The target was holo-[acyl-carrier-protein] synthase from Nitrosomonas eutropha.

Target sequence: MIYGIGTDLVDPARIAGSLERYGERFARRVLADSEWSEYVRQTRPEVFLAKRFAAKEAFSKAVGTGLRTPVMFGNIAVQHDTQGKPYFEFHQELIDWIGQRGIVSHHLSISDELTLASAFVVLEK

Starting nanobody (VHH) sequence: QLQLVESGGGLVQAGGSMRLSCAASRNFDIATNGWHRQAPGKQRELVAKIGARRIYYADSVKGRFTISRDNTKNTVYLQMNSLKVEDTAVYYCAADEAGQIRRYWGQGTQVTVSS

Here is the predicted structure of the unmutated complex.
Amino acid sequence: MIYGIGTDLVDPARIAGSLERYGERFARRVLADSEWSEYVRQTRPEVFLAKRFAAKEAFSKAVGTGLRTPVMFGNIAVQHDTQGKPYFEFHQELIDWIGQRGIVSHHLSISDELTLASAFVVLEK
Amino acid sequence: QLQLVESGGGLVQAGGSMRLSCAASRNFDIATNGWHRQAPGKQRELVAKIGARRIYYADSVKGRFTISRDNTKNTVYLQMNSLKVEDTAVYYCAADEAGQIRRYWGQGTQVTVSS
């Protein structure tokens, strides 16, 4: 049964602007700690961050609260399986909060083009 | 249900080494395995994590700890070298399936580092 869906679109140029303005402080606000080593290896950090930002925003919309504690960027990591399919990994606090709402599984899709990163999230109960 | 069983803990002197194992009850379609630890009076903290494409280490253990996985044995390992008294904790194995909200935990194994 579907609990909720969410989508978000992010222009990497906007992310590049934020990186220029705030430096790595901005990236630290978008990323969970476990995502940092992958981020620092990126040749196009603005595209990487745009995809992560879009995915986490889409999640916040699917859960229905927007970004409010414990639904925060730092509590959400995007990981990939052996086939390269993305999925979310959550901090324990967020796992507990999501579980209290009856949500048992999620689906994440991320796409990007030159000027756009998009993400779609489906939550099941 | 997926069950995780840790083994390999015990007492070791500072500077010593120890290897922890975590056996899973079924095939690993597990996207991510992790080791967490909880010292007395402290919150559980992530120590190391291994996924399909990358490995993560907490800053406090980088260069000393190595996580590895043997999918033919459904087992994840934590090799701990150059142990410090501060590494004393109960160590818990964790597993996350891709797309699932639930995280599976083992029962924990005690690691005690004496000076």
């Amino acid at each position: 049964m579907i609990y909720g869906i969410g989508t978000d679109l992010v222009d990497p140029a906007r992310i590049a602007g934020s990186l220029e303005r705030y430096g790595e402080r901005f990236a630290r606000r978008v990323l969970a700690d476990s995502e940092w080593s992958e981020y620092v290896r990126q040749t196009r950090p603005e595209v990487f961050l745009a995809k992560r930002f879009a995915a986490k925003e889409a999640f916040s919309k699917a859960v229905g609260t927007g970004l409010r504690t414990p639904v925060m960027f730092g509590n959400i990591a995007v990981q990939h399986d052996t086939q390269g399919k993305p999925y979310f990994e959550f901090h324990q606090e967020l796992i507990d909060w999501i579980g209290q709402r009856g949500i048992v599984s999620h689906h994440l899709s991320i796409s990007d083009e030159l000027t756009l990163a998009s993400a779609f999230v489906v939550l099941e109960k | 249900q997926l069950q995780l069983v840790e083994s390999g803990g015990g007492l070791v002197q500072a500077g010593g080494s120890m290897r922890l194992s975590c056996a899973a009850s079924r095939n690993f379609d597990i996207a991510t395995n992790g080791w967490h630890r909880q010292a007395p009076g402290k919150q559980r903290e992530l120590v190391a994590k291994i996924g399909a494409r990358r490995i993560y280490y907490a800053d406090s253990v980088k260069g000393r700890f190595t996580i590895s996985r043997d999918n033919t044995k459904n087992t994840v390992y934590l090799q701990m070298n150059s142990l410090k008294v501060e590494d004393t904790a109960v160590y818990y194995c964790a597993a996350d399936e891709a797309g699932q909200i639930r995280r599976y935990w083992g029962q924990g194994t005690q690691v005690t580092v004496s000076s």

All structures and binding outcomes described here were predicted from modelled interfaces, and none was measured.

Trial 1 made the substitution G99→L in CDR3 of the starting nanobody, the initial working design, and was predicted to impair binding. The glycine backbone had hydrogen-bonded to target H106, whereas the leucine variant could not be placed reliably on the target. This close approach to a target strand may depend on the small size or flexibility of glycine.

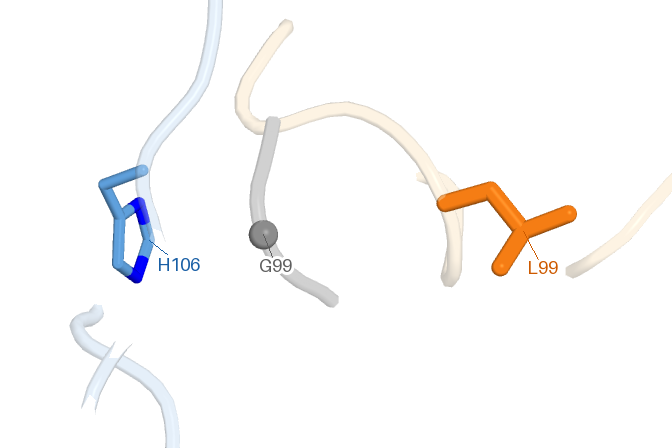
G99→L laid onto the earlier pose near target H106, with the old residue in gray, the new side chain in orange and the target in blue. Here and below, any dashes link polar atoms that lie close in one sampled model; a bond that most other predictions lack is treated as absent in the text.

In trial 2, Q100→K in CDR3 made the modelled interaction stronger. Both side chains only grazed target V104, S105 and H106, and binder G99 lost a hydrogen bond to H106 while keeping its backbone pairing there. The contacts did not explain the gain. K100 entered the working design.

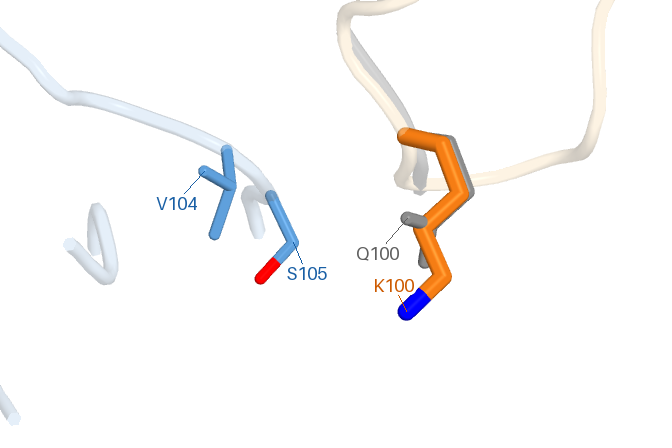
Q100→K beside target V104 and S105.

Trial 3 tested R53→Y in CDR2, which was expected to hurt binding greatly. The arginine had made only marginal contact with target T82, yet the tyrosine variant had no dependable binding mode. So light a contact offered little explanation for so large a loss.

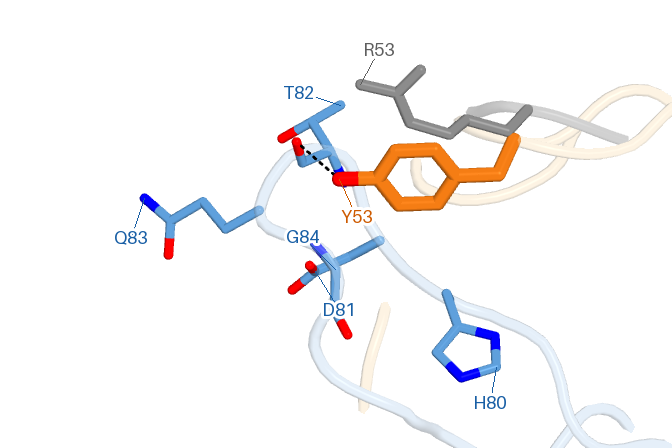
R53→Y with target residues H80 through G84.

Trial 4 combined I101→S and R103→Y in CDR3, and the modelled interaction became much weaker. Binder I101 had rested against a hydrophobic patch formed by target F90, I95, I98, I103 and V104, pairing its backbone with that of V104. Binder R103 had hydrogen-bonded to target Q92 and the F90 backbone while lying against I95. The variant's placement was uncertain. Serine would supply less nonpolar surface and tyrosine would lack the hydrogen-bond geometry of arginine, but their effects could not be separated.

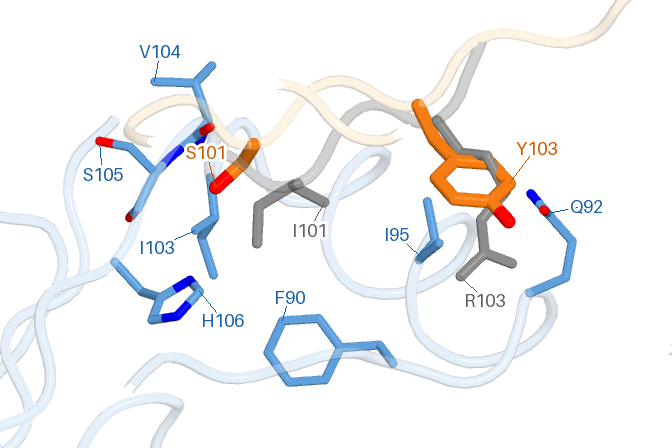
I101→S and R103→Y laid onto the earlier pose, with target F90, Q92, I95 and I103 through H106.

Trial 5 paired A31→K in CDR1 with I101→F and was predicted to impair binding severely. Binder A31 had sat against target Y87, and I101 against the hydrophobic patch. No reliable complex emerged with the new residues. Both substitutions added bulk at existing contacts, so crowding at either site was plausible.

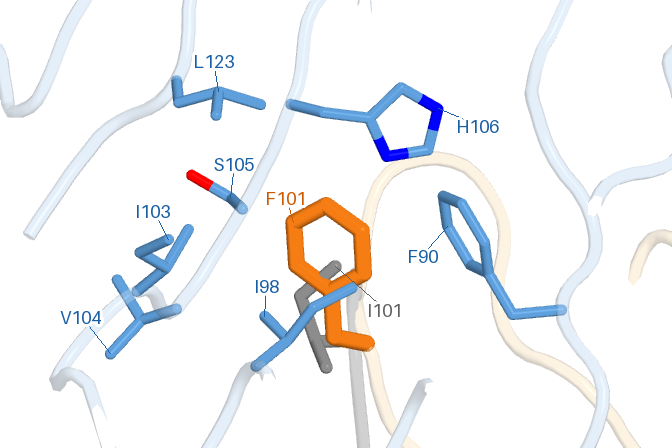
I101→F among target F90, I98, I103 through H106, and L123.

In trial 6, A98→I in CDR3 left predicted binding about the same. The alanine had contacted target Y87, while the β-branched isoleucine only brushed Y87 and D81. Its extra nonpolar surface apparently found little use, and the working design kept alanine.

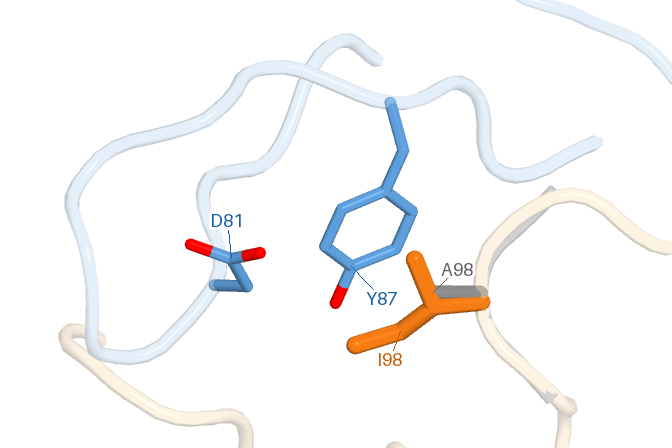
A98→I near target D81 and Y87.

Trial 7 tried A98→L, which was expected neither to help nor to hurt. Leucine lay against target Y87 as alanine had, suggesting that a larger aliphatic group was tolerated here without adding much. It was not carried forward.

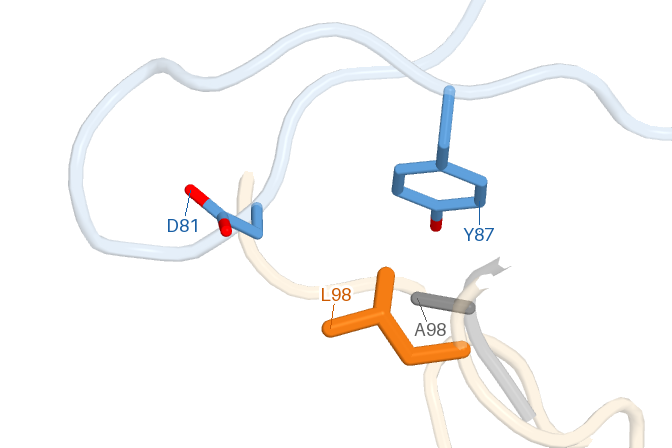
A98→L near target D81 and Y87.

With K100→L and I101→M in trial 8, the modelled interaction grew far weaker. Binder K100 had skimmed target V104 through H106, whereas I101 had engaged the hydrophobic patch, and the variant could not be positioned with confidence. The long, flexible methionine may have fitted the patch poorly, although removal of the previously favorable lysine could also have contributed.

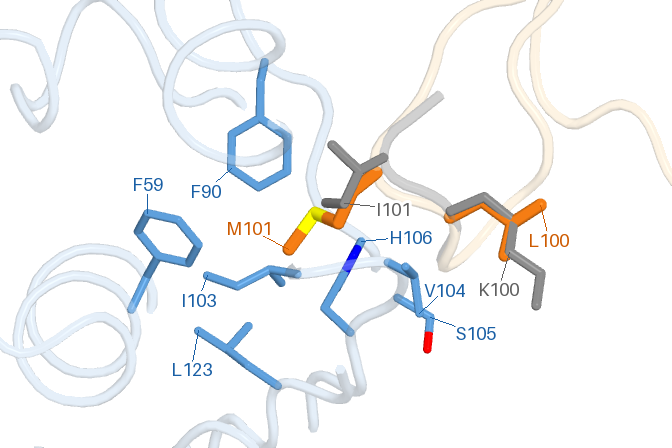
K100→L and I101→M with target F59, F90, I103 through H106, and L123.

Trial 9 introduced A52→P in CDR2 together with I101→V, a combination predicted to improve binding. Proline kept the alanine's contact with target D81 but not that with T82. Valine gave up target F90 while retaining I95, I98, I103 and V104, along with the backbone hydrogen bond to V104. Proline may have stiffened its loop, or the shorter valine may have seated more easily, but neither was tested alone. Both joined the working design.

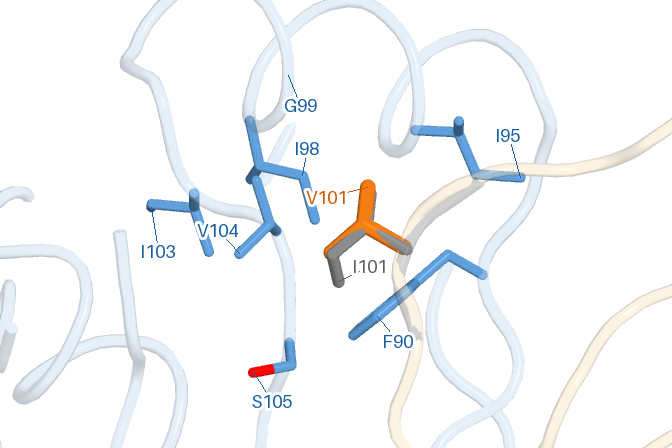
I101→V with target F90, I95, I98, G99 and I103 through S105.

In trial 10, G99→I with K100→Y was expected to hurt binding substantially. Binder G99 had paired its backbone with target H106, and K100 had lain loosely along the same strand. No trustworthy arrangement was obtained for the variant. The result was consistent with a preference for glycine at binder position 99, though the tyrosine might have shared responsibility.

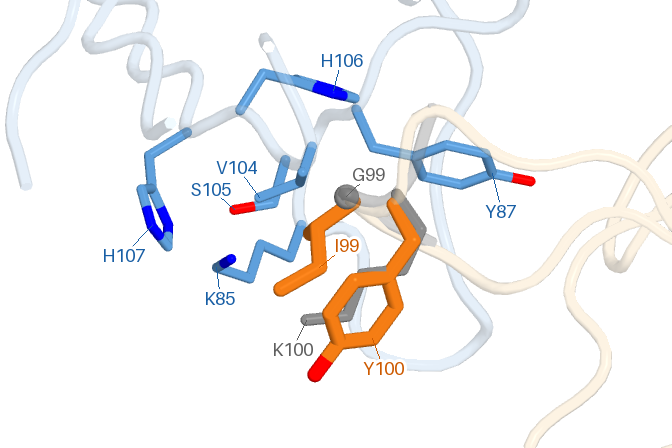
G99→I and K100→Y with target K85, Y87 and V104 through H107.

Trial 11 made the CDR3 substitution D96→H, and the modelled interaction weakened. The aspartate had been close to the like-charged target E89. Histidine removed that apparent repulsion and contacted target Y87, but binder Y56 lost its contacts with target D33 and S34. Accommodating the ring may have disturbed the CDR2 side of the interface enough to outweigh any local benefit.

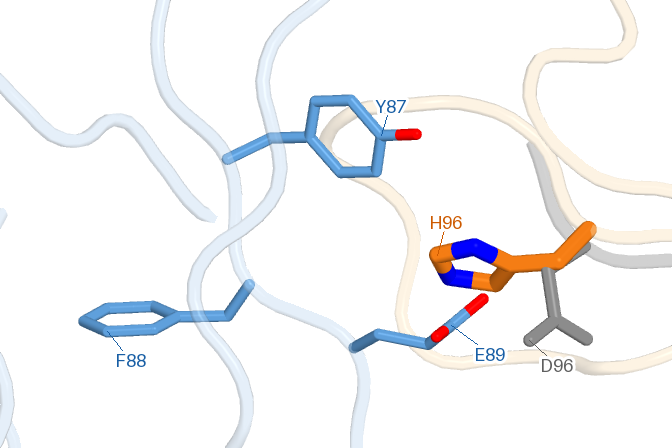
D96→H beside target Y87, F88 and E89.

Trial 12 combined K49→E and R54→G in CDR2 and was predicted to impair binding markedly. Binder K49 had formed a salt bridge with target E89 and a hydrogen bond with S34. Binder R54 had formed a salt bridge with target E38 and a hydrogen bond with the S34 backbone, although it lay near the positive target R41. The variant had no well-defined bound position. Placing a negative charge near E89 was a likely liability, but could not be distinguished from loss of the arginine.

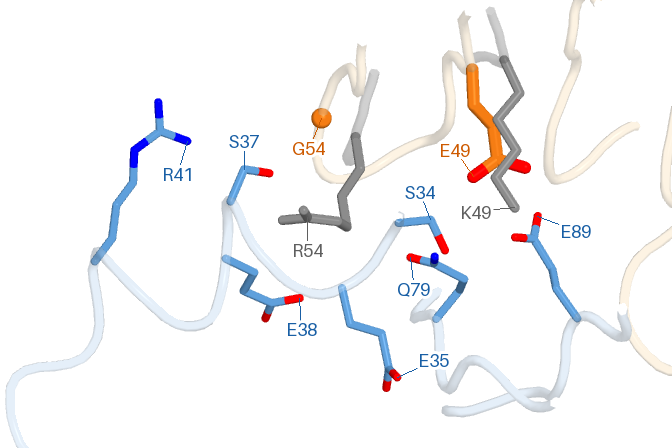
K49→E and R54→G with target S34, E35, S37, E38, R41, Q79 and E89.

In trial 13, R54→N was expected to help binding. Asparagine gave up the arginine's interactions with target E38 and S34 and instead hydrogen-bonded to target R41 and Q79. A neutral polar side chain probably suited this area of mixed charge because it could form hydrogen bonds without repelling R41. The working design took on N54.

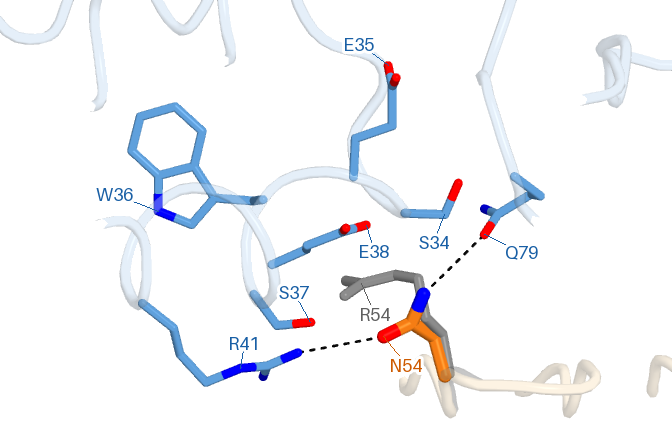
R54→N with target S34 through E38, R41 and Q79.

Trial 14 paired P52→L with G99→D, which made the modelled interaction much weaker. Proline had rested on target D81, whereas leucine only grazed H80, D81 and T82. The aspartate kept the backbone pairing with target H106 and added a salt bridge to K85. However, the nanobody shifted, separating its A31 from target Y87 and breaking the hydrogen bonds from its T32 to target E89 and its R53 to the target D81 backbone. The new salt bridge apparently did not offset this displacement, which either substitution could have caused.

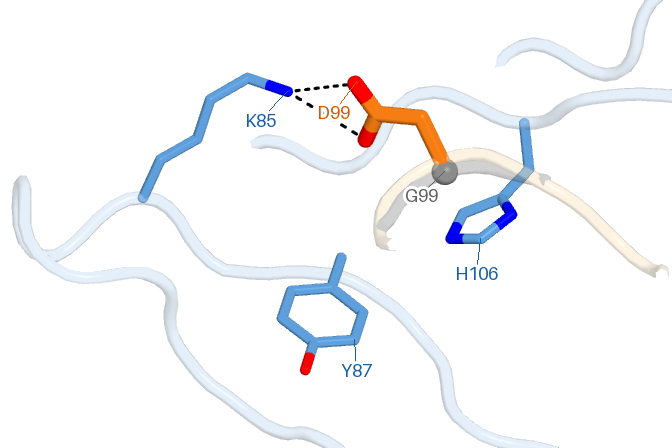
G99→D with target K85, Y87 and H106.

Y56→I in CDR2, tested in trial 15, was predicted to impair binding. The tyrosine had covered target D33 and S34, while isoleucine reached only S34. Packing against target E89 also passed from binder T32 to binder K49. The broad aromatic ring probably covered this helical surface better than a shorter, branched side chain.

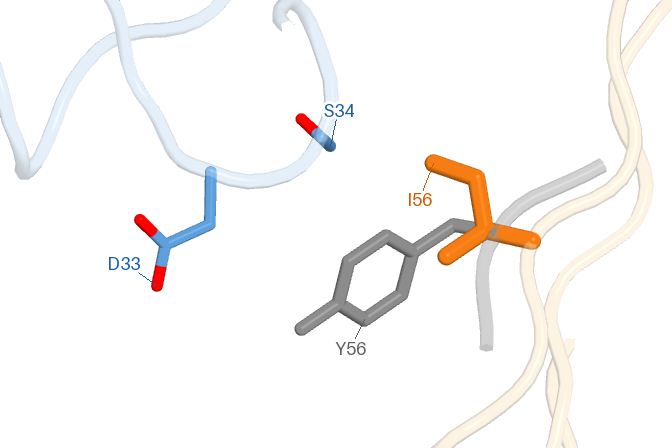
Y56→I beside target D33 and S34.

Trial 16 combined F28→S in CDR1 with A98→F, and the modelled interaction became stronger. Neither residue at binder position 28 made a persistent target contact. At position 98, phenylalanine kept the contact with target Y87 and extended to D81. A flat ring may have spanned these residues better than isoleucine or leucine had, although an indirect contribution from S28 could not be excluded. Both substitutions passed into the working design.

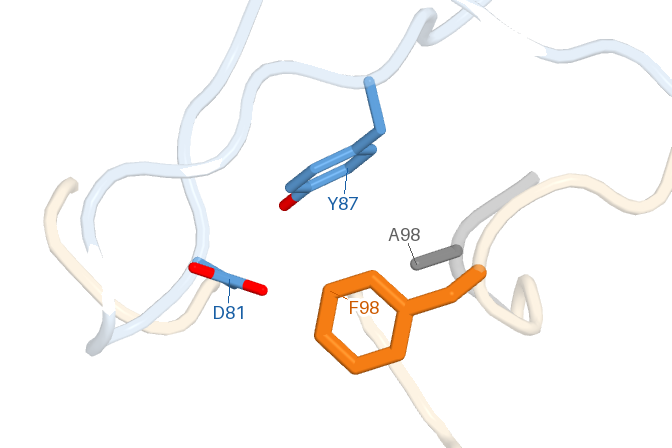
A98→F near target D81 and Y87.

In trial 17, N54→S and V101→F together were expected to hurt binding greatly. Serine preserved the asparagine's hydrogen bond to target Q79. Phenylalanine kept the valine's contacts with target I98, I103 and V104, including the backbone pairing, and also reached F59, F90, S105, H106 and L123. Meanwhile, binder K100 lost the hydrogen bond it had by then formed with target S105. The ring may have strained the neighboring backbone despite its wider contacts, though a cost from serine remained possible.

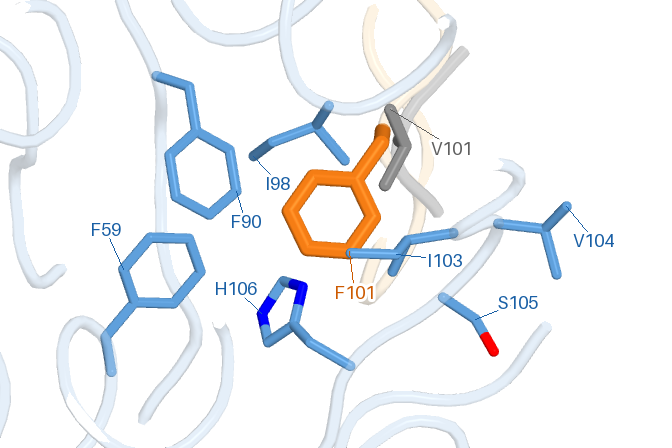
V101→F among target F59, F90, I98 and I103 through H106.

Trial 18 made N54→R and V101→D, and the modelled interaction weakened sharply. Binder N54 had hydrogen-bonded to target Q79, and V101 had occupied the hydrophobic patch, but the variant could not be reliably placed. Burying a carboxylate among nonpolar residues would probably be costly, and arginine had already fared worse than asparagine at position 54, so both may have contributed.

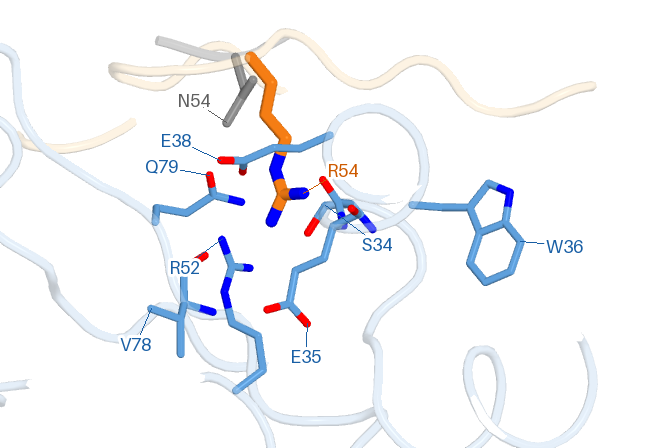
N54→R laid onto the earlier pose, with target S34 through W36, E38, R52, V78 and Q79.

Trial 19 reversed a CDR3 charge with R103→E and was predicted to impair binding severely. Glutamate stayed against target I95 but lost the arginine's hydrogen bonds to Q92 and the F90 backbone. Binder V101 exchanged contact with target I103 for F90, and binder K49 and K100 lost their hydrogen bonds to target S34 and S105, respectively. A carboxylate cannot donate a hydrogen bond to a backbone carbonyl, and losing that anchor may have loosened the wider interface.

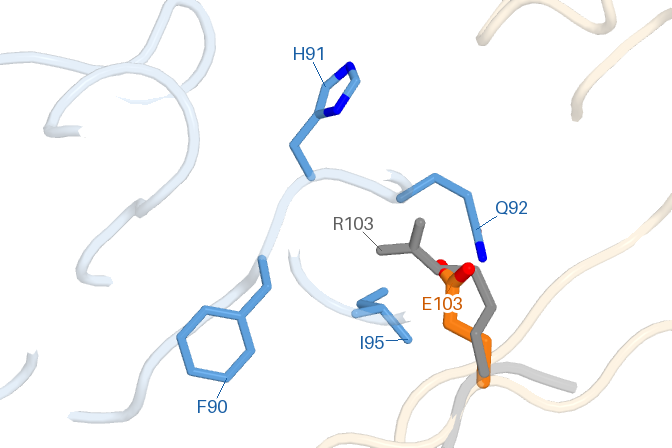
R103→E with target F90, H91, Q92 and I95.

The best variant overall was the working design from trial 16, which carried F28→S, A52→P, R54→N, A98→F, Q100→K and I101→V. Its interface was modelled with confidence, and its predicted binding was far stronger than that of the starting nanobody.

Final sequence: QLQLVESGGGLVQAGGSMRLSCAASRNSDIATNGWHRQAPGKQRELVAKIGPRNIYYADSVKGRFTISRDNTKNTVYLQMNSLKVEDTAVYYCAADEFGKVRRYWGQGTQVTVSS

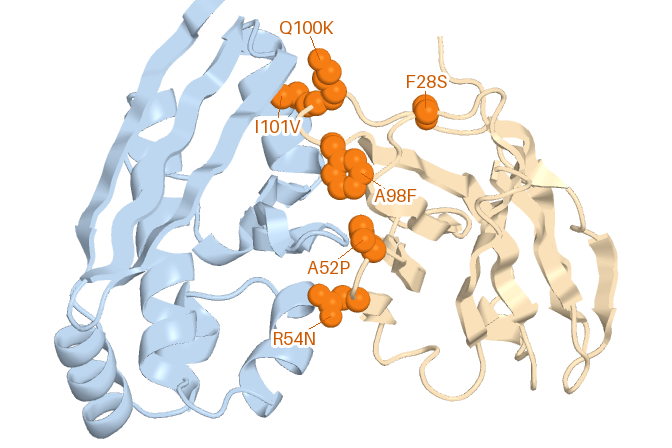
The whole final complex, with the target in pale blue, the binder in pale orange and the side chains that differ from the start as orange spheres.

Overall, the predictions favored a CDR3 whose backbone paired with target V104 and H106, with glycine at binder position 99 and lysine at 100. They favored a compact hydrophobic residue such as valine at 101, facing target I98, I103 and V104, and arginine at 103 to hydrogen-bond with target Q92 and the F90 backbone. In CDR2, the preferred design had lysine at 49 opposite target E89, neutral asparagine at 54 near target Q79, and tyrosine at 56 over target D33 and S34. It also kept arginine at 53, which in the final complex hydrogen-bonded to the backbone of target D81 and T82. Binder P52 against target D81 and binder F98 across target D81 and Y87 appeared suitable, although, like V101, each arrived alongside another substitution.

The predictions disfavored replacing binder G99, R53, Y56 or R103 with any of the residues tried, and histidine in place of D96. Variants with a polar, charged, longer or aromatic residue at 101, or with glutamate at 49, were also disfavored, always as part of a pair of substitutions. Wider contact, a new salt bridge or relief of a charge repulsion did not improve predicted binding in variants that gave up contacts elsewhere on the target.